How a two-helix minibinder grips a purine-salvage enzyme, one mutation at a time

The target is hypoxanthine-guanine phosphoribosyltransferase, an enzyme that recycles purine bases into nucleotides. The binder is a 66-residue minibinder. Every structure and binding outcome described here comes from a structure prediction model, and nothing was measured in a laboratory.

Target sequence: MDITPEQAALAREEADLLHSAAEIAAILDCIAAEITAELGGKNPLVLCVMTGGVIVTGHLLTRLDFPLEQDYLHATRYRGKTSGSKNITWLHKPDIPLKGRHVLLVDDILDEGYTLREIASWCREQGAASVKVAVLADKQHDRRVDGIERDFSALELVDRYVFGFGMDYKEYWRNANGIYAVKGL
Starting binder sequence: MSKDEREKKLKKAEKKYAKLSKKLKKAIPKYLNSKGSSKSKDLRKEIRRLLRKRFKAEMKIIKLER

Modelled complex:
């Protein structure tokens, strides 16, 4: 359902702040330290999962003080009302070859995990030596698909409608400098 | 659980959430001032511990409001 900029502004005003910018910065420092310990000597290929992962990837990369290569991908879940919801549609595949690479996928949130699982599987099919997943947020519920987990620290979130720091509210507020939950949801 | 017991537990969880939020507001600047020192790792671990405790309090609030 589309909303107006005025409705988006009101939703932000009324939203509950779950995590401040300062809290997010601190957890990103934790995540970066863990990534450095595990991948710092492996020349990893860091893949930004578009569009949600843009802000997290940007903040995370400047904390990774070692050689790495960066690319991006853009895959959407073809969301019919059928079992075809497990299929993905590629809008962009990485240009840098994945064969033999230690791949780090970076996204804003691990929610149900369908798209991330299919992306990780695709990376392995392309011959990646390893595939690790970093997310800023890990939503806590019972709807997680099998076969996907985050590999690093994250902000654990309640099962509410959240936005900010990459996560959108009806295409708005990926740029919010914090994590918010929609009022009443 | 009685209505009174639920309300008492809800208020306790909300108070804990607010207390942990105040602790985070103090701990984060202390951590930021420690960056580059031997203390920063421990302070970062403390922030993670506080964040997880506050998340648990938040989960309890949501369950009690259902």
């Amino acid at each position: 359902m589309d909303i107006t900029p005025e409705q988006a502004a009101l939703a932000r005003e009324e939203a509950d702040l779950l995590h401040s910018a300062a809290e997010i910065a601190a957890i990103l420092d934790c995540i970066a330290a863990e990534i450095t310990a595990e991948l710092g000597g492996k020349n990893p290929l860091v893949l930004c999962v578009m569009t949600g992962g843009v802000i997290v990837t940007g903040h995370l990369l400047t904390r990774l003080d070692f050689p790495l290569e960066q690319d991006y991908l853009h895959a959407t879940r073809y969301r019919g009302k059928t079992s075809g919801s497990k299929n993905i549609t590629w809008l962009h595949k990485p240009d840098i070859p994945l064969k033999g690479r230690h791949v780090l996928l970076v996204d804003d949130i691990l929610d149900e995990g369908y798209t991330l699982r299919e992306i990780a599987s695709w990376c392995r099919e392309q011959g990646a030596a390893s595939v690790k997943v970093a997310v800023l947020a890990d939503k806590q519920h019972d709807r997680r698909v099998d076969g996907i987990e985050r590999d690093f620290s994250a902000l654990e979130l309640v099962d509410r409608y959240v936005f900010g720091f990459g996560m959108d509210y009806k295409e708005y507020w990926r740029n919010a400098n914090g994590i918010y939950a929609v009022k009443g949801l | 659980m009685s209505k009174d017991e639920r309300e008492k537990k809800l208020k306790k969880a909300e108070k804990k959430y607010a207390k942990l939020s105040k602790k985070l507001k103090k701990a984060i600047p202390k951590y930021l001032n420690s960056k580059g020192s031997s203390k920063s790792k421990d302070l970062r671990k403390e922030i993670r511990r506080l964040l997880r405790k506050r998340f648990k309090a938040e989960m309890k609030i949501i369950k009690l409001e259902r």

In the starting model, the binder lays two helices against the target. Ile28 and Tyr31 on the first helix meet target residues Ala22, Glu23 and Asp29, and Lys35 in the following loop forms a salt bridge with Asp29. The second helix covers more ground. Arg44, Ile47 and Arg48 face the target helix around Ala26, Cys30 and Glu34; Leu51, Arg52 and Arg54 reach Glu23, Leu18, Leu155 and Glu156; and Phe55, Glu58, Met59 and Ile62 gather around Val158. Each variant below is compared with the best design so far.

How does the Glu58Asn + Ile62His variant bind compared with the starting design? It is predicted to bind more tightly, so both mutations are carried forward. Asn58 still packs against the target's Val158. His62 keeps that contact too, gives up Arg160, and gains a hydrogen bond to the backbone of Asp159. That polar contact may help, though the two mutations can't be separated.

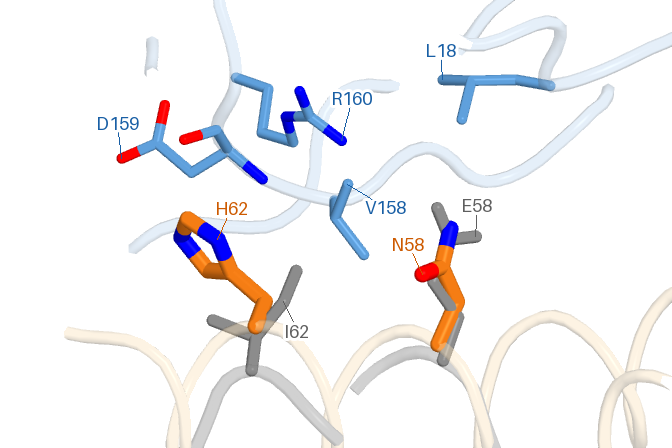
Glu58Asn and Ile62His beside target residues Leu18, Val158, Asp159 and Arg160, with old side chains in gray, new ones in orange and the target in blue. Throughout, dashed lines are the polar contacts of just the one model drawn; the discussion ignores those that don't recur across predictions.

Does the Ile47Leu + Arg54Met variant enhance binding? No, the model expects a large loss, and the best design so far stands. Leu47 still packs on the target's Ala26. Arg54 had a salt bridge with Glu23 and a hydrogen bond to the backbone of Leu18; Met54 has no lasting contact. Losing a positive charge beside Glu23 is a likely reason.

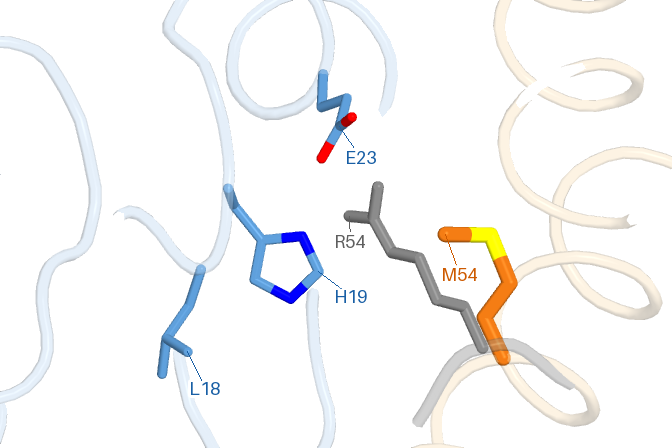
Arg54Met beside target residues Leu18, His19 and Glu23.

If Lys35Glu + Arg48Met were made, would binding suffer? No, it is predicted to hold about steady, and the best design so far is kept. Glu35 loses the salt bridge to the target's Asp29. Met48 loses its predecessor's links to Glu34 and Ser153 but packs on Ala26, Ile27 and Cys30. The added hydrophobic contact may offset the lost polar ones.

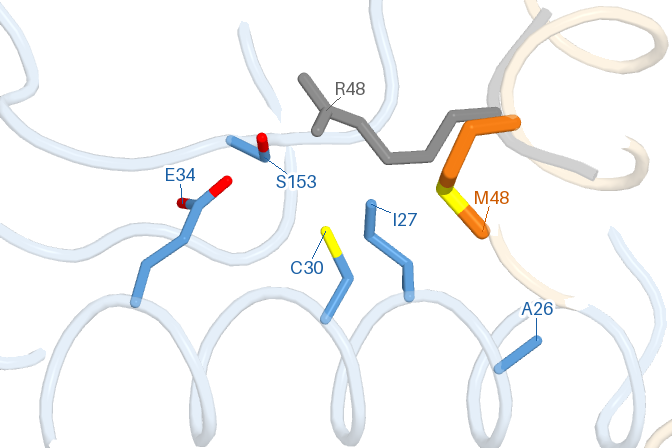
Arg48Met beside target residues Ala26, Ile27, Cys30, Glu34 and Ser153.

Does the Ile47Val + Phe55Tyr variant weaken or strengthen the association? Neither, to any clear degree, by the model's estimate; the best design so far stays. The smaller Val47 only grazes the target's Ala26. Tyr55 stays on Gln140, Glu156 and Leu157 but leaves Val158. Tyrosine is still a large aromatic, which may be why the swap is tolerated.

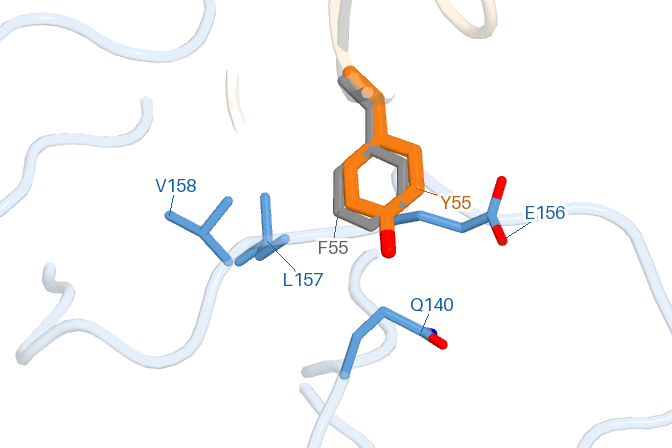
Phe55Tyr beside target residues Gln140, Glu156, Leu157 and Val158.

What is the effect of Arg44Leu + Arg54Glu on binding? Negative, the model predicts, so neither mutation is kept. Leu44 holds on to the target's Asp29 and Cys30 and adds Ala26. Glu54, however, replaces a salt bridge with a negative charge close to the target's own negative Glu23. Repulsion there probably contributes.

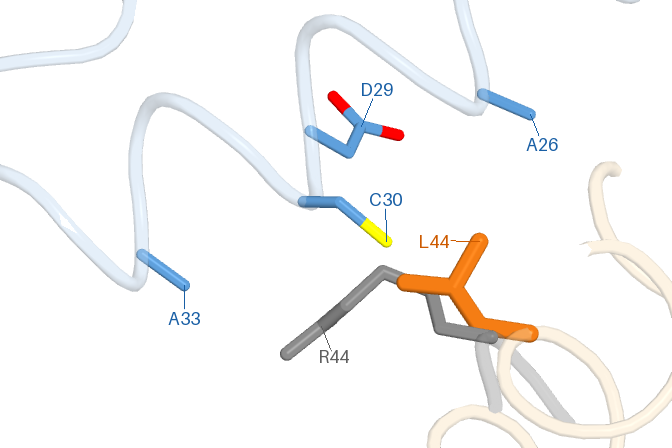
Arg44Leu beside target residues Ala26, Asp29, Cys30 and Ala33.

How does the Ile47Trp + Leu51Val variant bind compared with the best design so far? Far more weakly, according to the prediction, and the best design is unchanged. Ile47 had packed on the target's Ala26, and Leu51 on Glu23 and Leu155. The model does not settle on a reliable arrangement for the variant, so its new contacts can't be read. One side chain grows greatly while its neighbor shrinks, which may upset the fit.

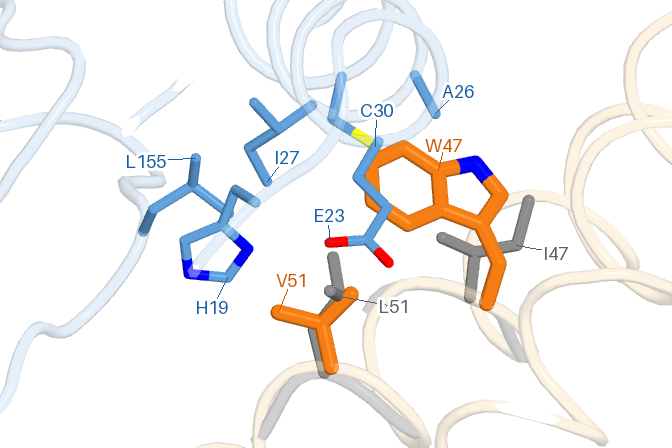
Ile47Trp and Leu51Val, laid onto the earlier design's pose, beside target residues His19, Glu23, Ala26, Ile27, Cys30 and Leu155.

Does the Tyr31Phe + Phe55Gln variant enhance binding? No, it is predicted to reduce it sharply, and the best design so far remains. Phe31 loses the hydrogen bond to the target's Asp29, though it now packs on Ala26 and Cys30 as well as Asp29. Gln55 gains a hydrogen bond to the backbone of Glu156 but leaves Gln140 and Val158. Replacing an aromatic ring with a polar chain is a plausible part of the cost.

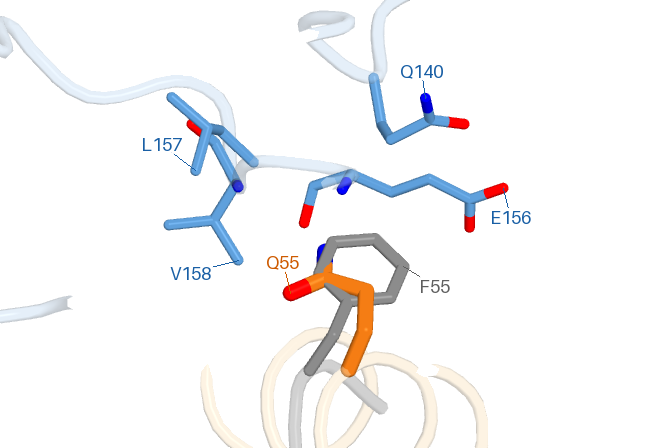
Phe55Gln beside target residues Gln140, Glu156, Leu157 and Val158.

If Tyr17Lys + Arg54His were made, would binding suffer? Yes, severely, in the model's view, and the best design so far is retained. Tyr17 only brushed the target's Leu17 and Leu18, and Lys17 touches nothing steadily. His54 loses both the salt bridge with Glu23 and the hydrogen bond to Leu18's backbone. Histidine is shorter than arginine and often uncharged, so it may be a poor substitute here.

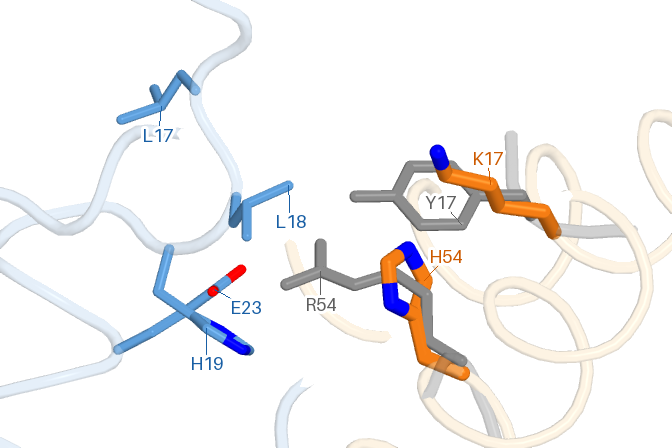
Tyr17Lys and Arg54His beside target residues Leu17, Leu18, His19 and Glu23.

Does the Phe55Trp + Met59Tyr variant weaken or strengthen the association? It weakens it greatly, the model predicts, so the best design so far carries on. Trp55 keeps Gln140, Glu156 and Leu157 on the target but leaves Val158, and Tyr59 barely reaches Val158 where Met59 had packed on it. Tyr55 also gave up Val158 at little cost, so the added bulk, or the change at 59, may matter more.

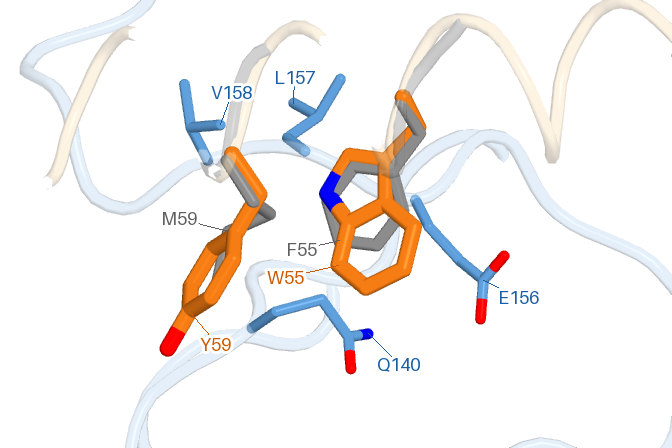
Phe55Trp and Met59Tyr beside target residues Gln140, Glu156, Leu157 and Val158.

What is the effect of Leu24Phe + Lys35Leu on binding? Negative, and strongly so, by prediction; the best design so far stays in place. Leu24 had only skimmed the target's Glu23, while Phe24 packs on Ala26, Ile27 and Cys30. Leu35 swaps the salt bridge with Asp29 for contact with Thr36 and Ala37. The whole binder sits differently, perhaps because the larger Phe24 needs room.

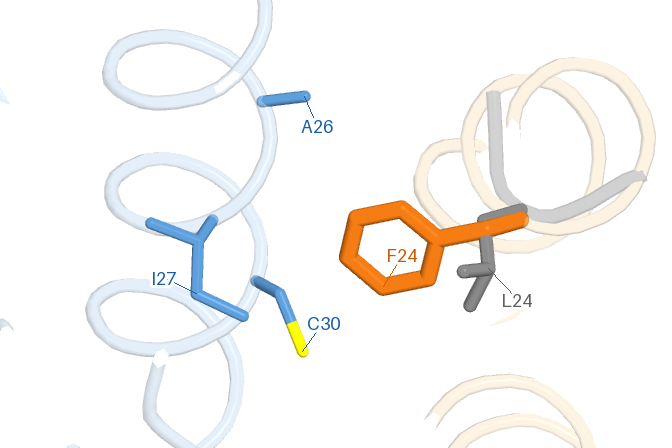
Leu24Phe beside target residues Ala26, Ile27 and Cys30, with the old binder laid onto the new pose.

How does the Leu51Tyr + Arg52Leu variant bind compared with the best design so far? Much more weakly, the model suggests, and neither mutation is adopted. Tyr51 keeps the target's Leu155, swaps Glu23 for His19 and gains a hydrogen bond to the backbone of Glu156. Leu52 hardly touches Glu156, where Arg52 had a salt bridge. Losing that charge pairing may outweigh the new contacts.

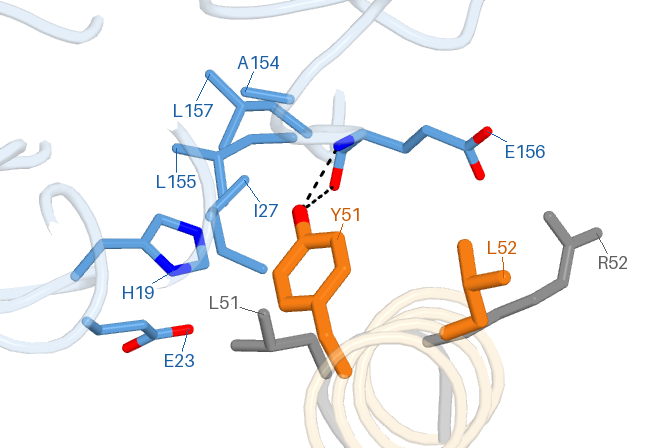
Leu51Tyr and Arg52Leu beside target residues His19, Glu23, Ile27, Ala154, Leu155, Glu156 and Leu157.

Does the Leu51Phe + Arg54Gln variant enhance binding? No, binding is predicted to drop, and the best design so far holds its place. Phe51 keeps Glu23 and Leu155 on the target and adds His19 and Ile27. Gln54 merely grazes His19, with the salt bridge to Glu23 and the bond to Leu18's backbone both gone. Glutamine is polar but carries no charge, which may explain part of the loss.

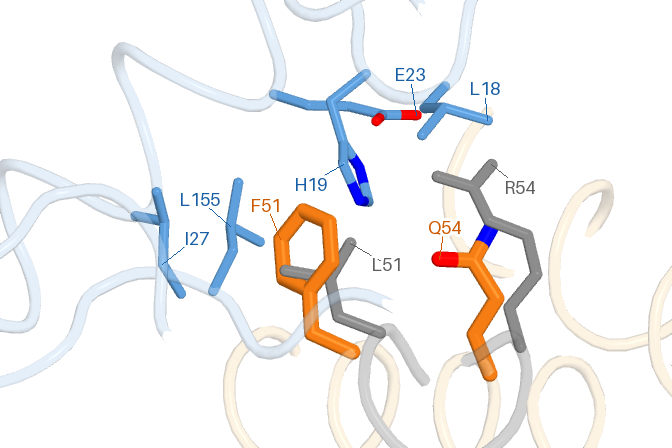
Leu51Phe and Arg54Gln beside target residues Leu18, His19, Glu23, Ile27 and Leu155.

If Leu51Phe + Arg52Leu were made, would binding suffer? Yes, the model expects weaker binding, so the best design so far is kept. Phe51 again spreads over His19, Glu23, Ile27 and Leu155 on the target. Leu52 loses the salt bridge with Glu156 and finds no steady contact in its place. An uncharged side chain can't replace that pairing, a likely contributor.

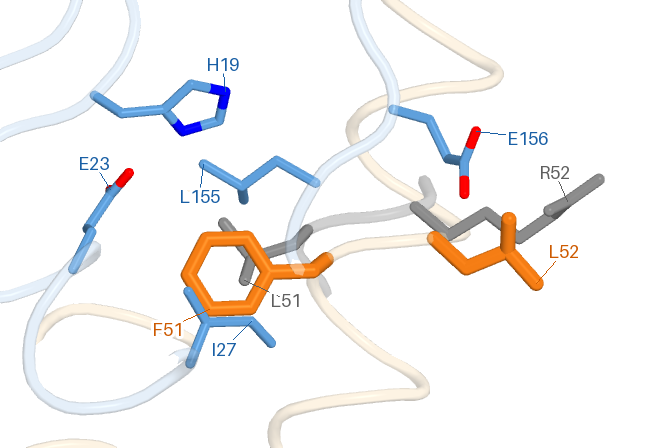
Leu51Phe and Arg52Leu beside target residues His19, Glu23, Ile27, Leu155 and Glu156.

Does the Tyr17His + Arg52Leu variant weaken or strengthen the association? It weakens it, on the model's reckoning, and the best design so far persists. His17 loses only the faint touch Tyr17 had on the target's Leu17 and Leu18. Leu52 again gives up the salt bridge and just grazes Glu156. With so little at stake at position 17, the lost charge at 52 is the likelier cause, though not a proven one.

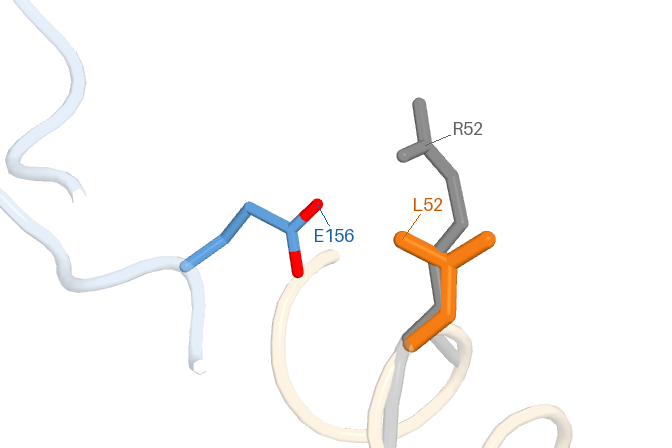
Arg52Leu beside target residue Glu156.

What is the effect of Pro29Asp + Arg48Lys on binding? Positive, the model predicts, and both mutations are carried forward. Binder residue 29 has no steady target contact before or after. Lys48 keeps the salt bridge with the target's Glu34, the hydrogen bond to Ser153 and the packing on Cys30, and adds Ile27. Keeping the positive charge fits this site, but the contacts don't show how much each mutation contributes.

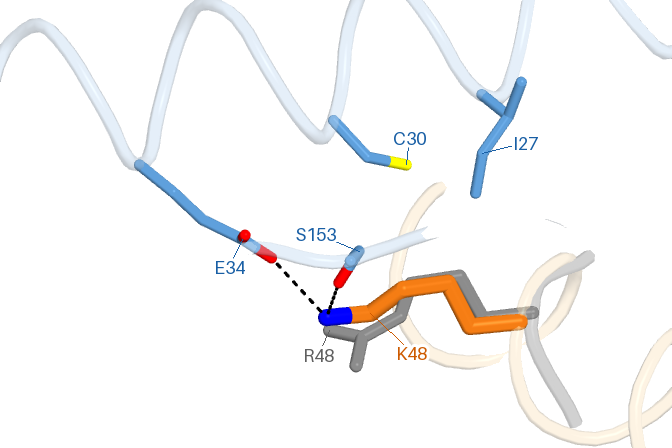
Arg48Lys beside target residues Ile27, Cys30, Glu34 and Ser153.

That variant is the overall best, with a confidently modelled interface and stronger predicted binding than the starting design. It carries Pro29Asp, Arg48Lys, Glu58Asn and Ile62His.

Final binder sequence: MSKDEREKKLKKAEKKYAKLSKKLKKAIDKYLNSKGSSKSKDLRKEIKRLLRKRFKANMKIHKLER

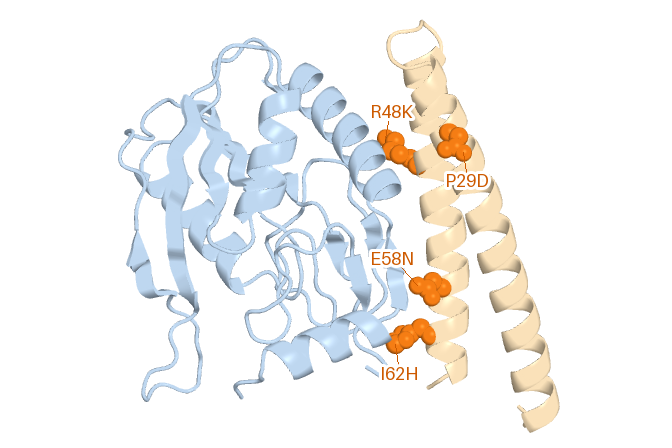
The whole final complex, with the target in pale blue, the binder in pale orange and the side chains that differ from the start as orange spheres.

What does this target want from a binder? The predictions favor a second helix that matches charge with charge and keeps its hydrophobic contacts well sized. Position 54 looks best as arginine, near the target's Glu23: methionine, glutamate, histidine and glutamine all came with weaker predicted binding, though always beside another mutation. Arg52, facing Glu156, tells a similar story, since leucine there accompanied a loss each time. At position 48, lysine serves well, reaching Glu34 and Ser153, and methionine appeared tolerable.

Around Val158, Gln140 and Leu157, position 55 favors phenylalanine, with tyrosine a possible stand-in; glutamine and tryptophan both appeared in much weaker variants. Asn58 and His62 suit the same area as a pair. Leucine remains the safest choice at 51, where valine, tyrosine and phenylalanine never came with a gain, even when they made more contacts. Position 47, against Ala26, seems to accept valine, while tryptophan is a risk.

The things to avoid, then, are a negative charge near Glu23, the loss of positive charge opposite Glu23 or Glu156, and abrupt changes of size in the packed middle of the helix. Because the mutations came in pairs, these remain leanings of the model, best checked one position at a time.